Mutants of a minibinder against an ATP-cone domain

The target was an ATP-cone domain-containing protein from the Microgenomates group.

Target sequence: MDIKVVKRNGKIETFDPEKIIRVLKAAGLDQVEAEKLTAKIINWLNERAKSQVTSLQIRDRVIIEIQKVDRVAAERFISYEKYKDKNYEVNY

Starting binder: SPIDLSGLTPEEIPFLYMAVEMVEDDGKLTEEHVKYIKKIMKEEGISAKEREEIIKKIREKVKKMQ

The predicted pose of the binder on its target:
């Protein structure tokens, strides 16, 4: 069953593990680390057993996992999430 | 598809992936995106000259993806 992600602006897209991997690499994780963390996100989504998730719920779960493995990557990820929050003012 | 990382140090690679995410989300790499990336580079102690060199590499690699 496809999981749908509800974005901050209400737009809906299908969950894409490759996007998560790329976001984690942008935070500074290497390929192996990014894949391992993405697998944890997938396992968490499956345990929820729901067809929808918000991008903010995914963000909060990523923060939990990334802080365990790489503090610098966690800081970069959080910083970019805040940047996206500010830019959504233009679209509200 | 694989992203070409040639010419980037391990410290520079995350900035390329940051730009890739921005393109995936917004369709192109805007000057506001570049300003944000440079802000992060500056906070990490990268000189103004080196920041411009890195951005040039990033723009070339992003262009090849589009």

All structures here were modeled, and every effect on binding is a prediction, not a measurement.

1. With P14L and E24G, predicted affinity fell. In the parent's first helix, Pro14 had rested against target Ala26 and Gly28, and Glu24 had formed a salt bridge with target Arg22. The mutant could not be placed reliably, so the cause remained open.

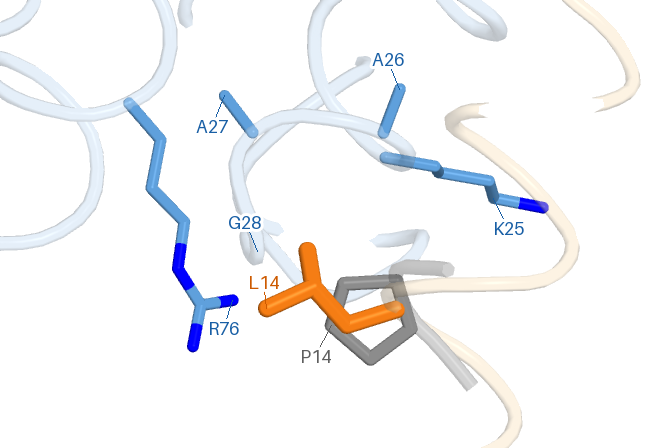
P14L overlaid on the parent's pose near target Ala26 and Gly28, with the old side chain gray, the new one orange and target residues blue. Dashes in these pictures mark polar contacts in a single prediction; the text follows the consensus of the predictions, so the two can differ.

2. E21L with E44M lowered predicted affinity. Binder Glu21 (helix 1) had paired with target Lys84, and binder Glu44 (helix 2) with target Arg76. Neither hydrophobic replacement could form a salt bridge, but without a dependable pose the loss could not be traced.

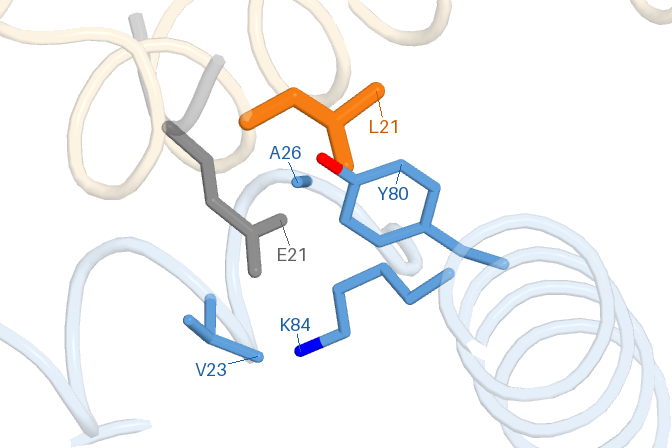
E21L overlaid on the parent's pose beside target Val23, Tyr80 and Lys84.

3. Y17E and Y36Q left predicted affinity about level, and the parent stayed. Binder Tyr17 (helix 1) had hydrogen-bonded to target Lys25, while binder Tyr36 (helix 2) had lain against target Tyr80 and Tyr83. The mutant's placement was uncertain, and the contacts did not explain why losing both rings was tolerated.

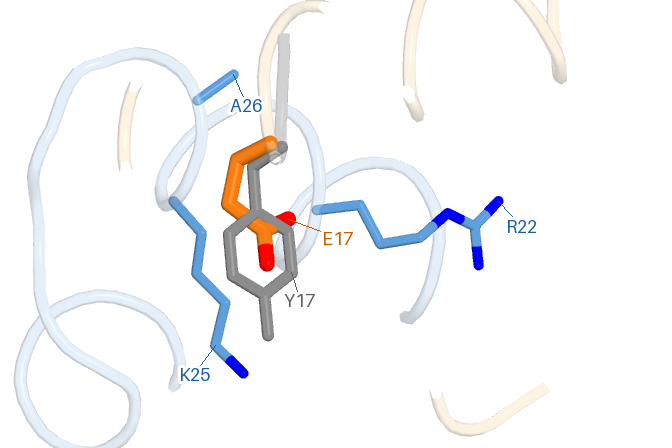
Y17E overlaid on the parent's pose near target Arg22, Lys25 and Ala26.

4. For L5E with Y36F, predicted affinity rose sharply, and this mutant became the parent. Binder Leu5, in a loop, had made no lasting contact, whereas Glu5 formed a salt bridge with target Lys25. Phe36 gave up hydrogen bonds to target Ser79 and the Tyr80 backbone but still packed against Tyr80 and Tyr83. Binder Glu21 also traded target Tyr80 for Lys19 and Arg22. The added charge pair, the less polar ring or both may have helped.

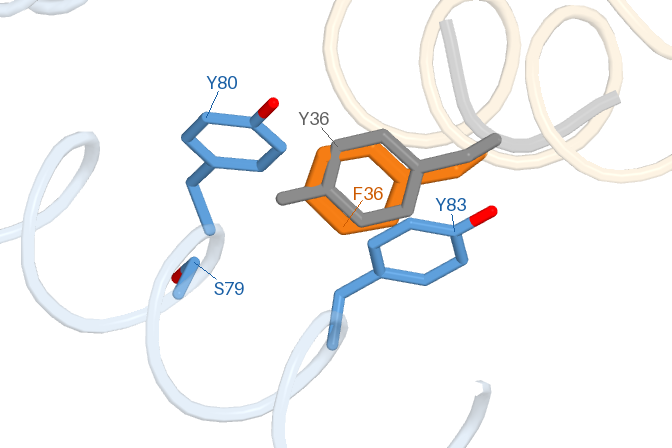
Y36F beside target Ser79, Tyr80 and Tyr83.

5. Y17Q and H33F sent predicted affinity steeply down. Binder Tyr17 had covered target Arg22, Lys25 and Ala26, and binder His33 (helix 2) had met target Tyr83. Glutamine lacked tyrosine's broad face, a possible cause, though no trustworthy pose emerged.

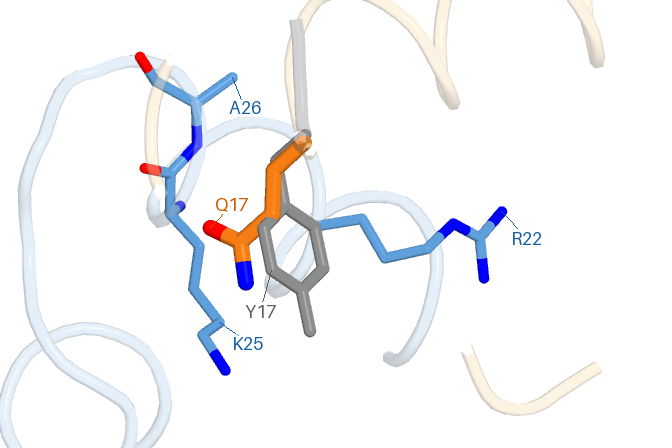
Y17Q overlaid on the parent's pose by target Arg22, Lys25 and Ala26.

6. After P14Q and I40V, predicted affinity fell sharply. Binder Pro14 had fitted against the small target residues Ala26 and Gly28, while Ile40 (helix 2) had only grazed target Arg76 and Ser79. A flexible, polar glutamine may have been a poor substitute for compact proline, but the new pose was unreliable.

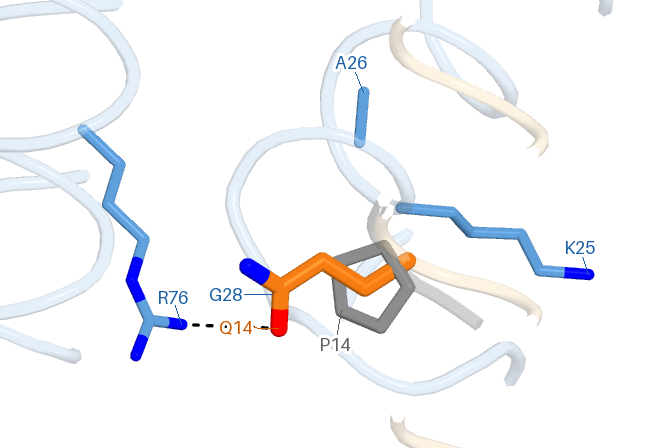
P14Q near target Lys25, Ala26 and Gly28.

7. E21K with M22G produced a large fall in predicted affinity. Binder Lys21 touched target Val23 and Tyr80 but lost glutamate's salt bridges to target Lys19 and Arg22, bringing positive charge to a basic patch. Next door, binder Gly22 surrendered nearly all of methionine's packing against target Tyr80 and Tyr83. Either change could have hurt.

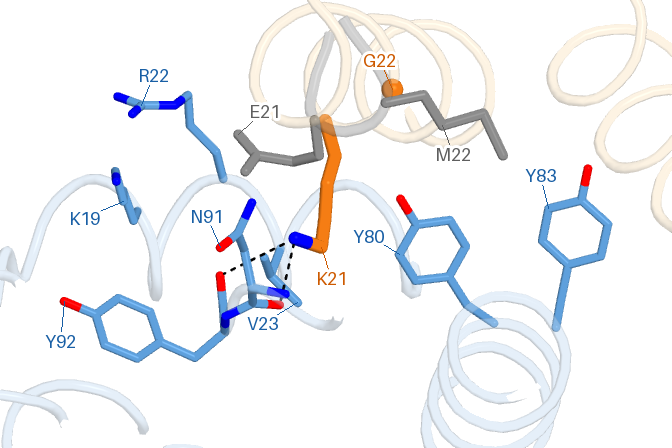
E21K and M22G among target Lys19, Arg22, Val23, Tyr80 and Tyr83.

8. With F36V and E44D, predicted affinity dropped far below the parent's. Binder Val36 kept target Tyr83 but no longer reached Tyr80, while binder Asp44 preserved the salt bridge to target Arg76. Lost aromatic packing seemed the likelier cause, although the shorter acid was not tested alone.

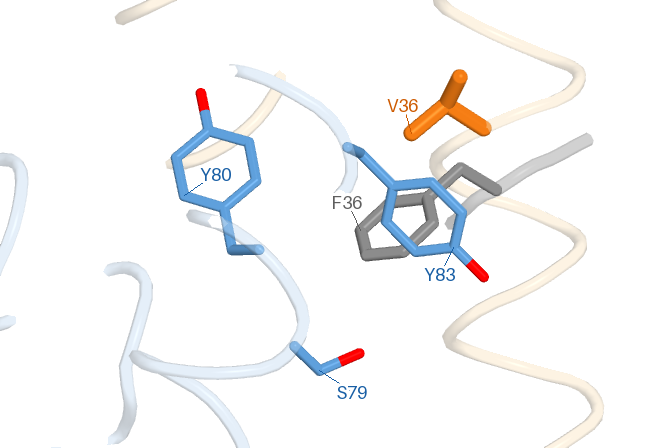
F36V beside target Ser79, Tyr80 and Tyr83.

9. F15W and I40M raised predicted affinity, and both were carried forward. Binder Met40 packed against target Arg76 and Ser79, which isoleucine had only brushed. In helix 1, Trp15 made a light contact with target Arg76, where Phe15 had had no steady partner. Methionine's longer reach plausibly helped, but the mutations were not separated.

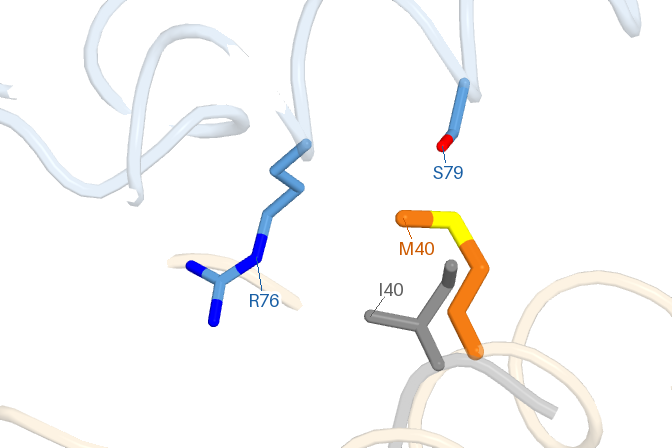
I40M beside target Arg76 and Ser79.

10. H33I plus M40T lowered predicted affinity. Binder Ile33 scarcely met target Tyr83, and Thr40 kept only a faint touch on target Arg76 in place of methionine's packing. Other losses included binder Asp25's salt bridge to target Lys19. Both branched side chains appeared to fall short of their partners.

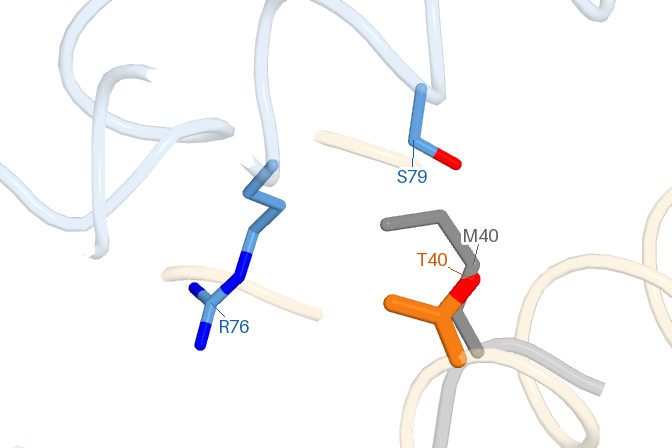
M40T near target Arg76 and Ser79.

11. Under E21G and D26E, predicted affinity held about steady, and the parent was kept. Binder Gly21 lost the salt bridges to target Lys19 and Arg22. Further along helix 1, Glu26 exchanged aspartate's hydrogen bond to target Tyr88 for a place near the like-charged target Glu89. These unfavorable-looking changes did not explain the result, which suggested that Glu21's charge was dispensable.

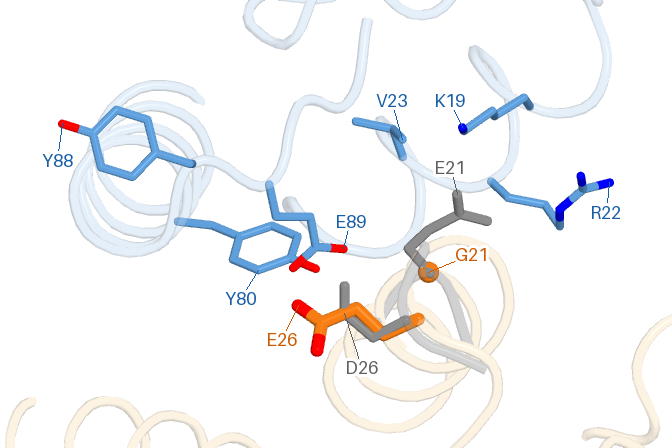
E21G and D26E with target Lys19, Arg22, Tyr88 and Glu89.

12. P14W with E21Y cut predicted affinity heavily. Large rings replaced binder Pro14, beside target Ala26 and Gly28, and binder Glu21, beside target Lys19, Arg22 and Val23. Crowding was conceivable, but the model gave no dependable arrangement to confirm it.

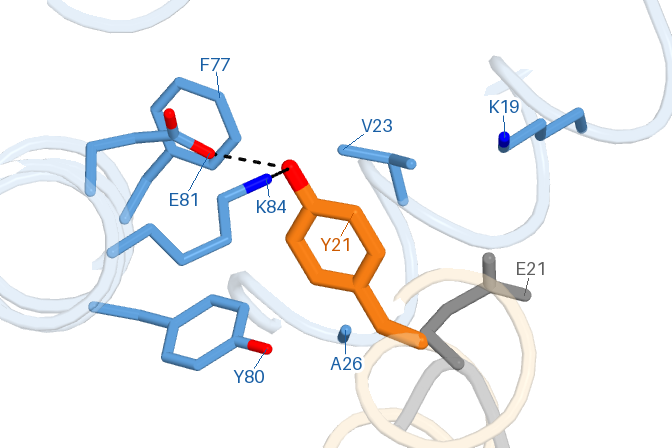
E21Y among target Lys19, Val23, Tyr80 and Lys84.

13. For F36M and E44N, predicted affinity fell. Binder Met36 kept target Tyr83 but swapped Tyr80 for Tyr88. Binder Asn44 reduced the salt bridge with target Arg76 to a hydrogen bond, and binder Met40 lost its packing on that arginine. The missing ring, the missing charge or both may have mattered.

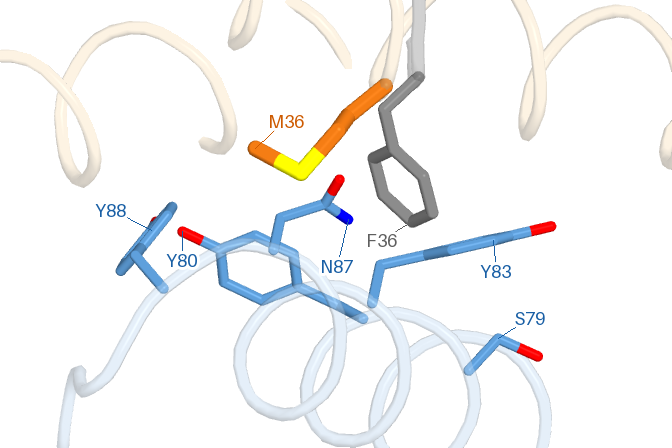
F36M beside target Tyr80, Tyr83 and Tyr88.

14. Y17W and D25M brought a steep fall in predicted affinity. Binder Trp17 retained tyrosine's packing partners but not its hydrogen bond to target Lys25. Met25 (helix 1) lay against target Lys84 and Tyr88, abandoning aspartate's salt bridge to target Lys19, and binder Glu21 lost that lysine too. The added packing apparently could not replace these polar contacts.

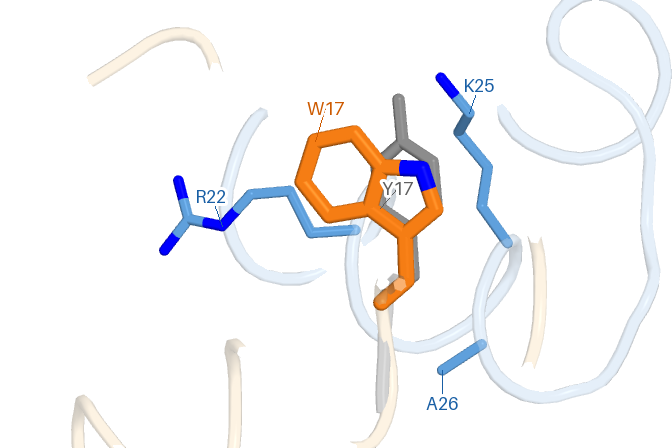
Y17W beside target Arg22, Lys25 and Ala26.

15. E21M with H33S reduced predicted affinity. Binder Met21 contacted target Val23 and Tyr80 without glutamate's salt bridges, and the small Ser33 hardly reached target Tyr83. Binder Glu24 and Asp25 lost target Lys19, and binder Asp26 lost target Tyr88. Given mutant 11, these wider losses probably mattered more than Glu21's charge.

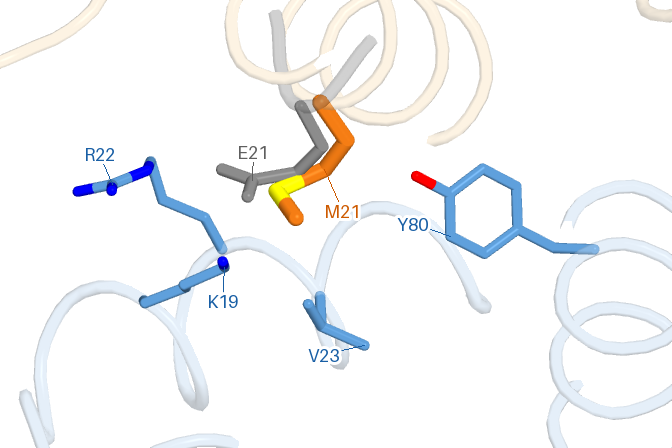
E21M among target Lys19, Arg22, Val23 and Tyr80.

16. With W15Y and E32L, predicted affinity went down. Binder Tyr15 lost tryptophan's glancing contact with target Arg76. Leu32 (helix 2) skimmed target Tyr83, as glutamate had, and also Asn87. Such marginal contacts offered little explanation.

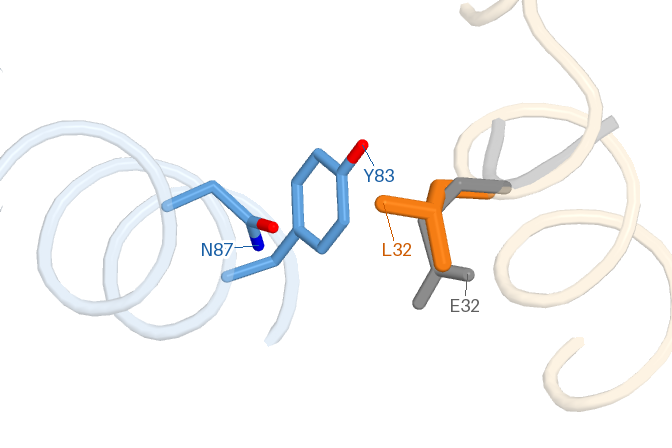
E32L near target Tyr83 and Asn87.

17. Y17D and M22L made predicted affinity fall sharply. Aspartate removed the binder ring that had covered target Arg22, Lys25 and Ala26, while branched leucine replaced the flexible methionine against target Tyr80 and Tyr83. Poorer packing was plausible, but the mutant's position remained unresolved.

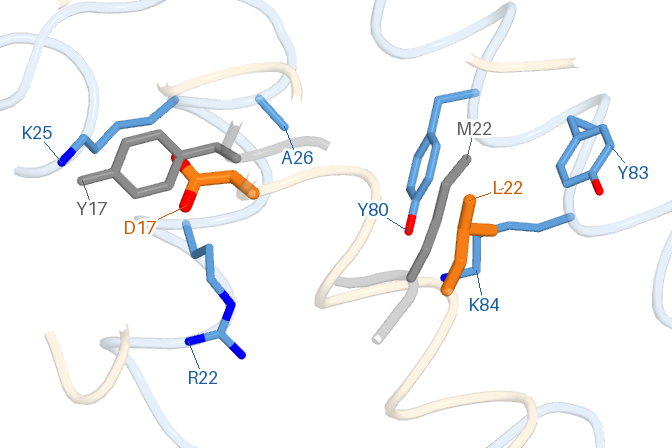
Y17D and M22L with target Arg22, Lys25, Tyr80 and Tyr83.

18. With E21V and D26W, predicted affinity rose, and both mutations were kept. Binder Val21 gave up glutamate's salt bridges and nestled against target Arg22, Val23 and Tyr80. Where binder Asp26 had hydrogen-bonded to target Tyr88, Trp26 bonded to target Tyr80 and spread across Tyr83, Lys84, Asn87 and Tyr88. Binder Asp25 also gained a hydrogen bond to target Tyr80. Together, the new contacts seemed to outweigh the lost charge pairs.

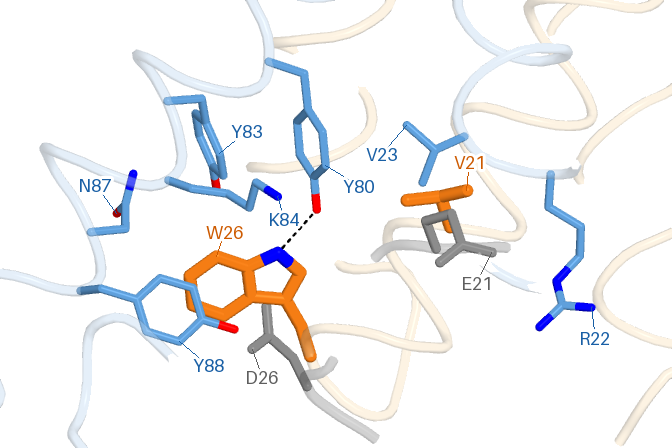
E21V and D26W among target Arg22, Val23, Tyr80, Tyr83, Lys84, Asn87 and Tyr88.

Mutant 18 was the best design overall. It carried L5E, F15W, E21V, D26W, Y36F and I40M, and its predicted affinity stood far above the starting binder's, with a confidently modeled interface.

Final binder: SPIDESGLTPEEIPWLYMAVVMVEDWGKLTEEHVKFIKKMMKEEGISAKEREEIIKKIREKVKKMQ

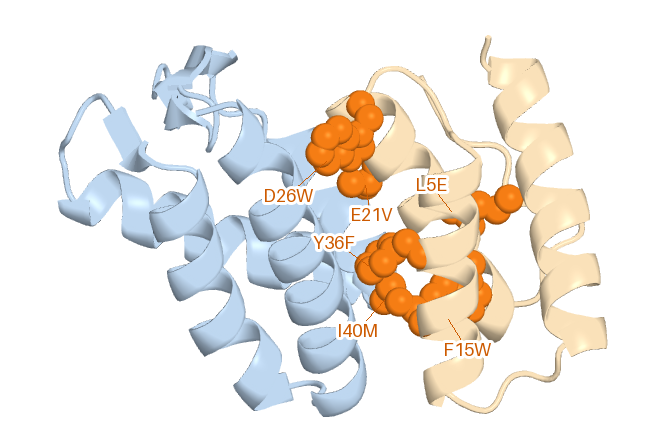
The final complex, with the target pale blue, the binder pale orange and side chains that differ from the start as orange spheres.

The predictions favored a binder that covered target Tyr80 and Tyr83 with rings and long nonpolar side chains: Met22, Trp26, His33 and Phe36. At target Arg76, they favored binder Met40 for packing and Glu44 for charge. Against the target stretch from Arg22 to Gly28, they favored compact binder Pro14 and Val21, along with Tyr17, which supplied both a ring and a hydrogen bond. Acids at binder positions 5, 24 and 25 complemented target Lys25, Arg22 and Lys19, respectively.

The predictions disfavored mutants that shortened the packing side chains at binder positions 22, 33 or 40, removed the Phe36 ring, enlarged position 14, put lysine or a large side chain at 21, or neutralized the acids at 24, 25 or 44. Replacing binder Tyr17 accompanied a large predicted loss everywhere except in the starting binder. Because the mutations came in pairs, each single-position preference remained an inference.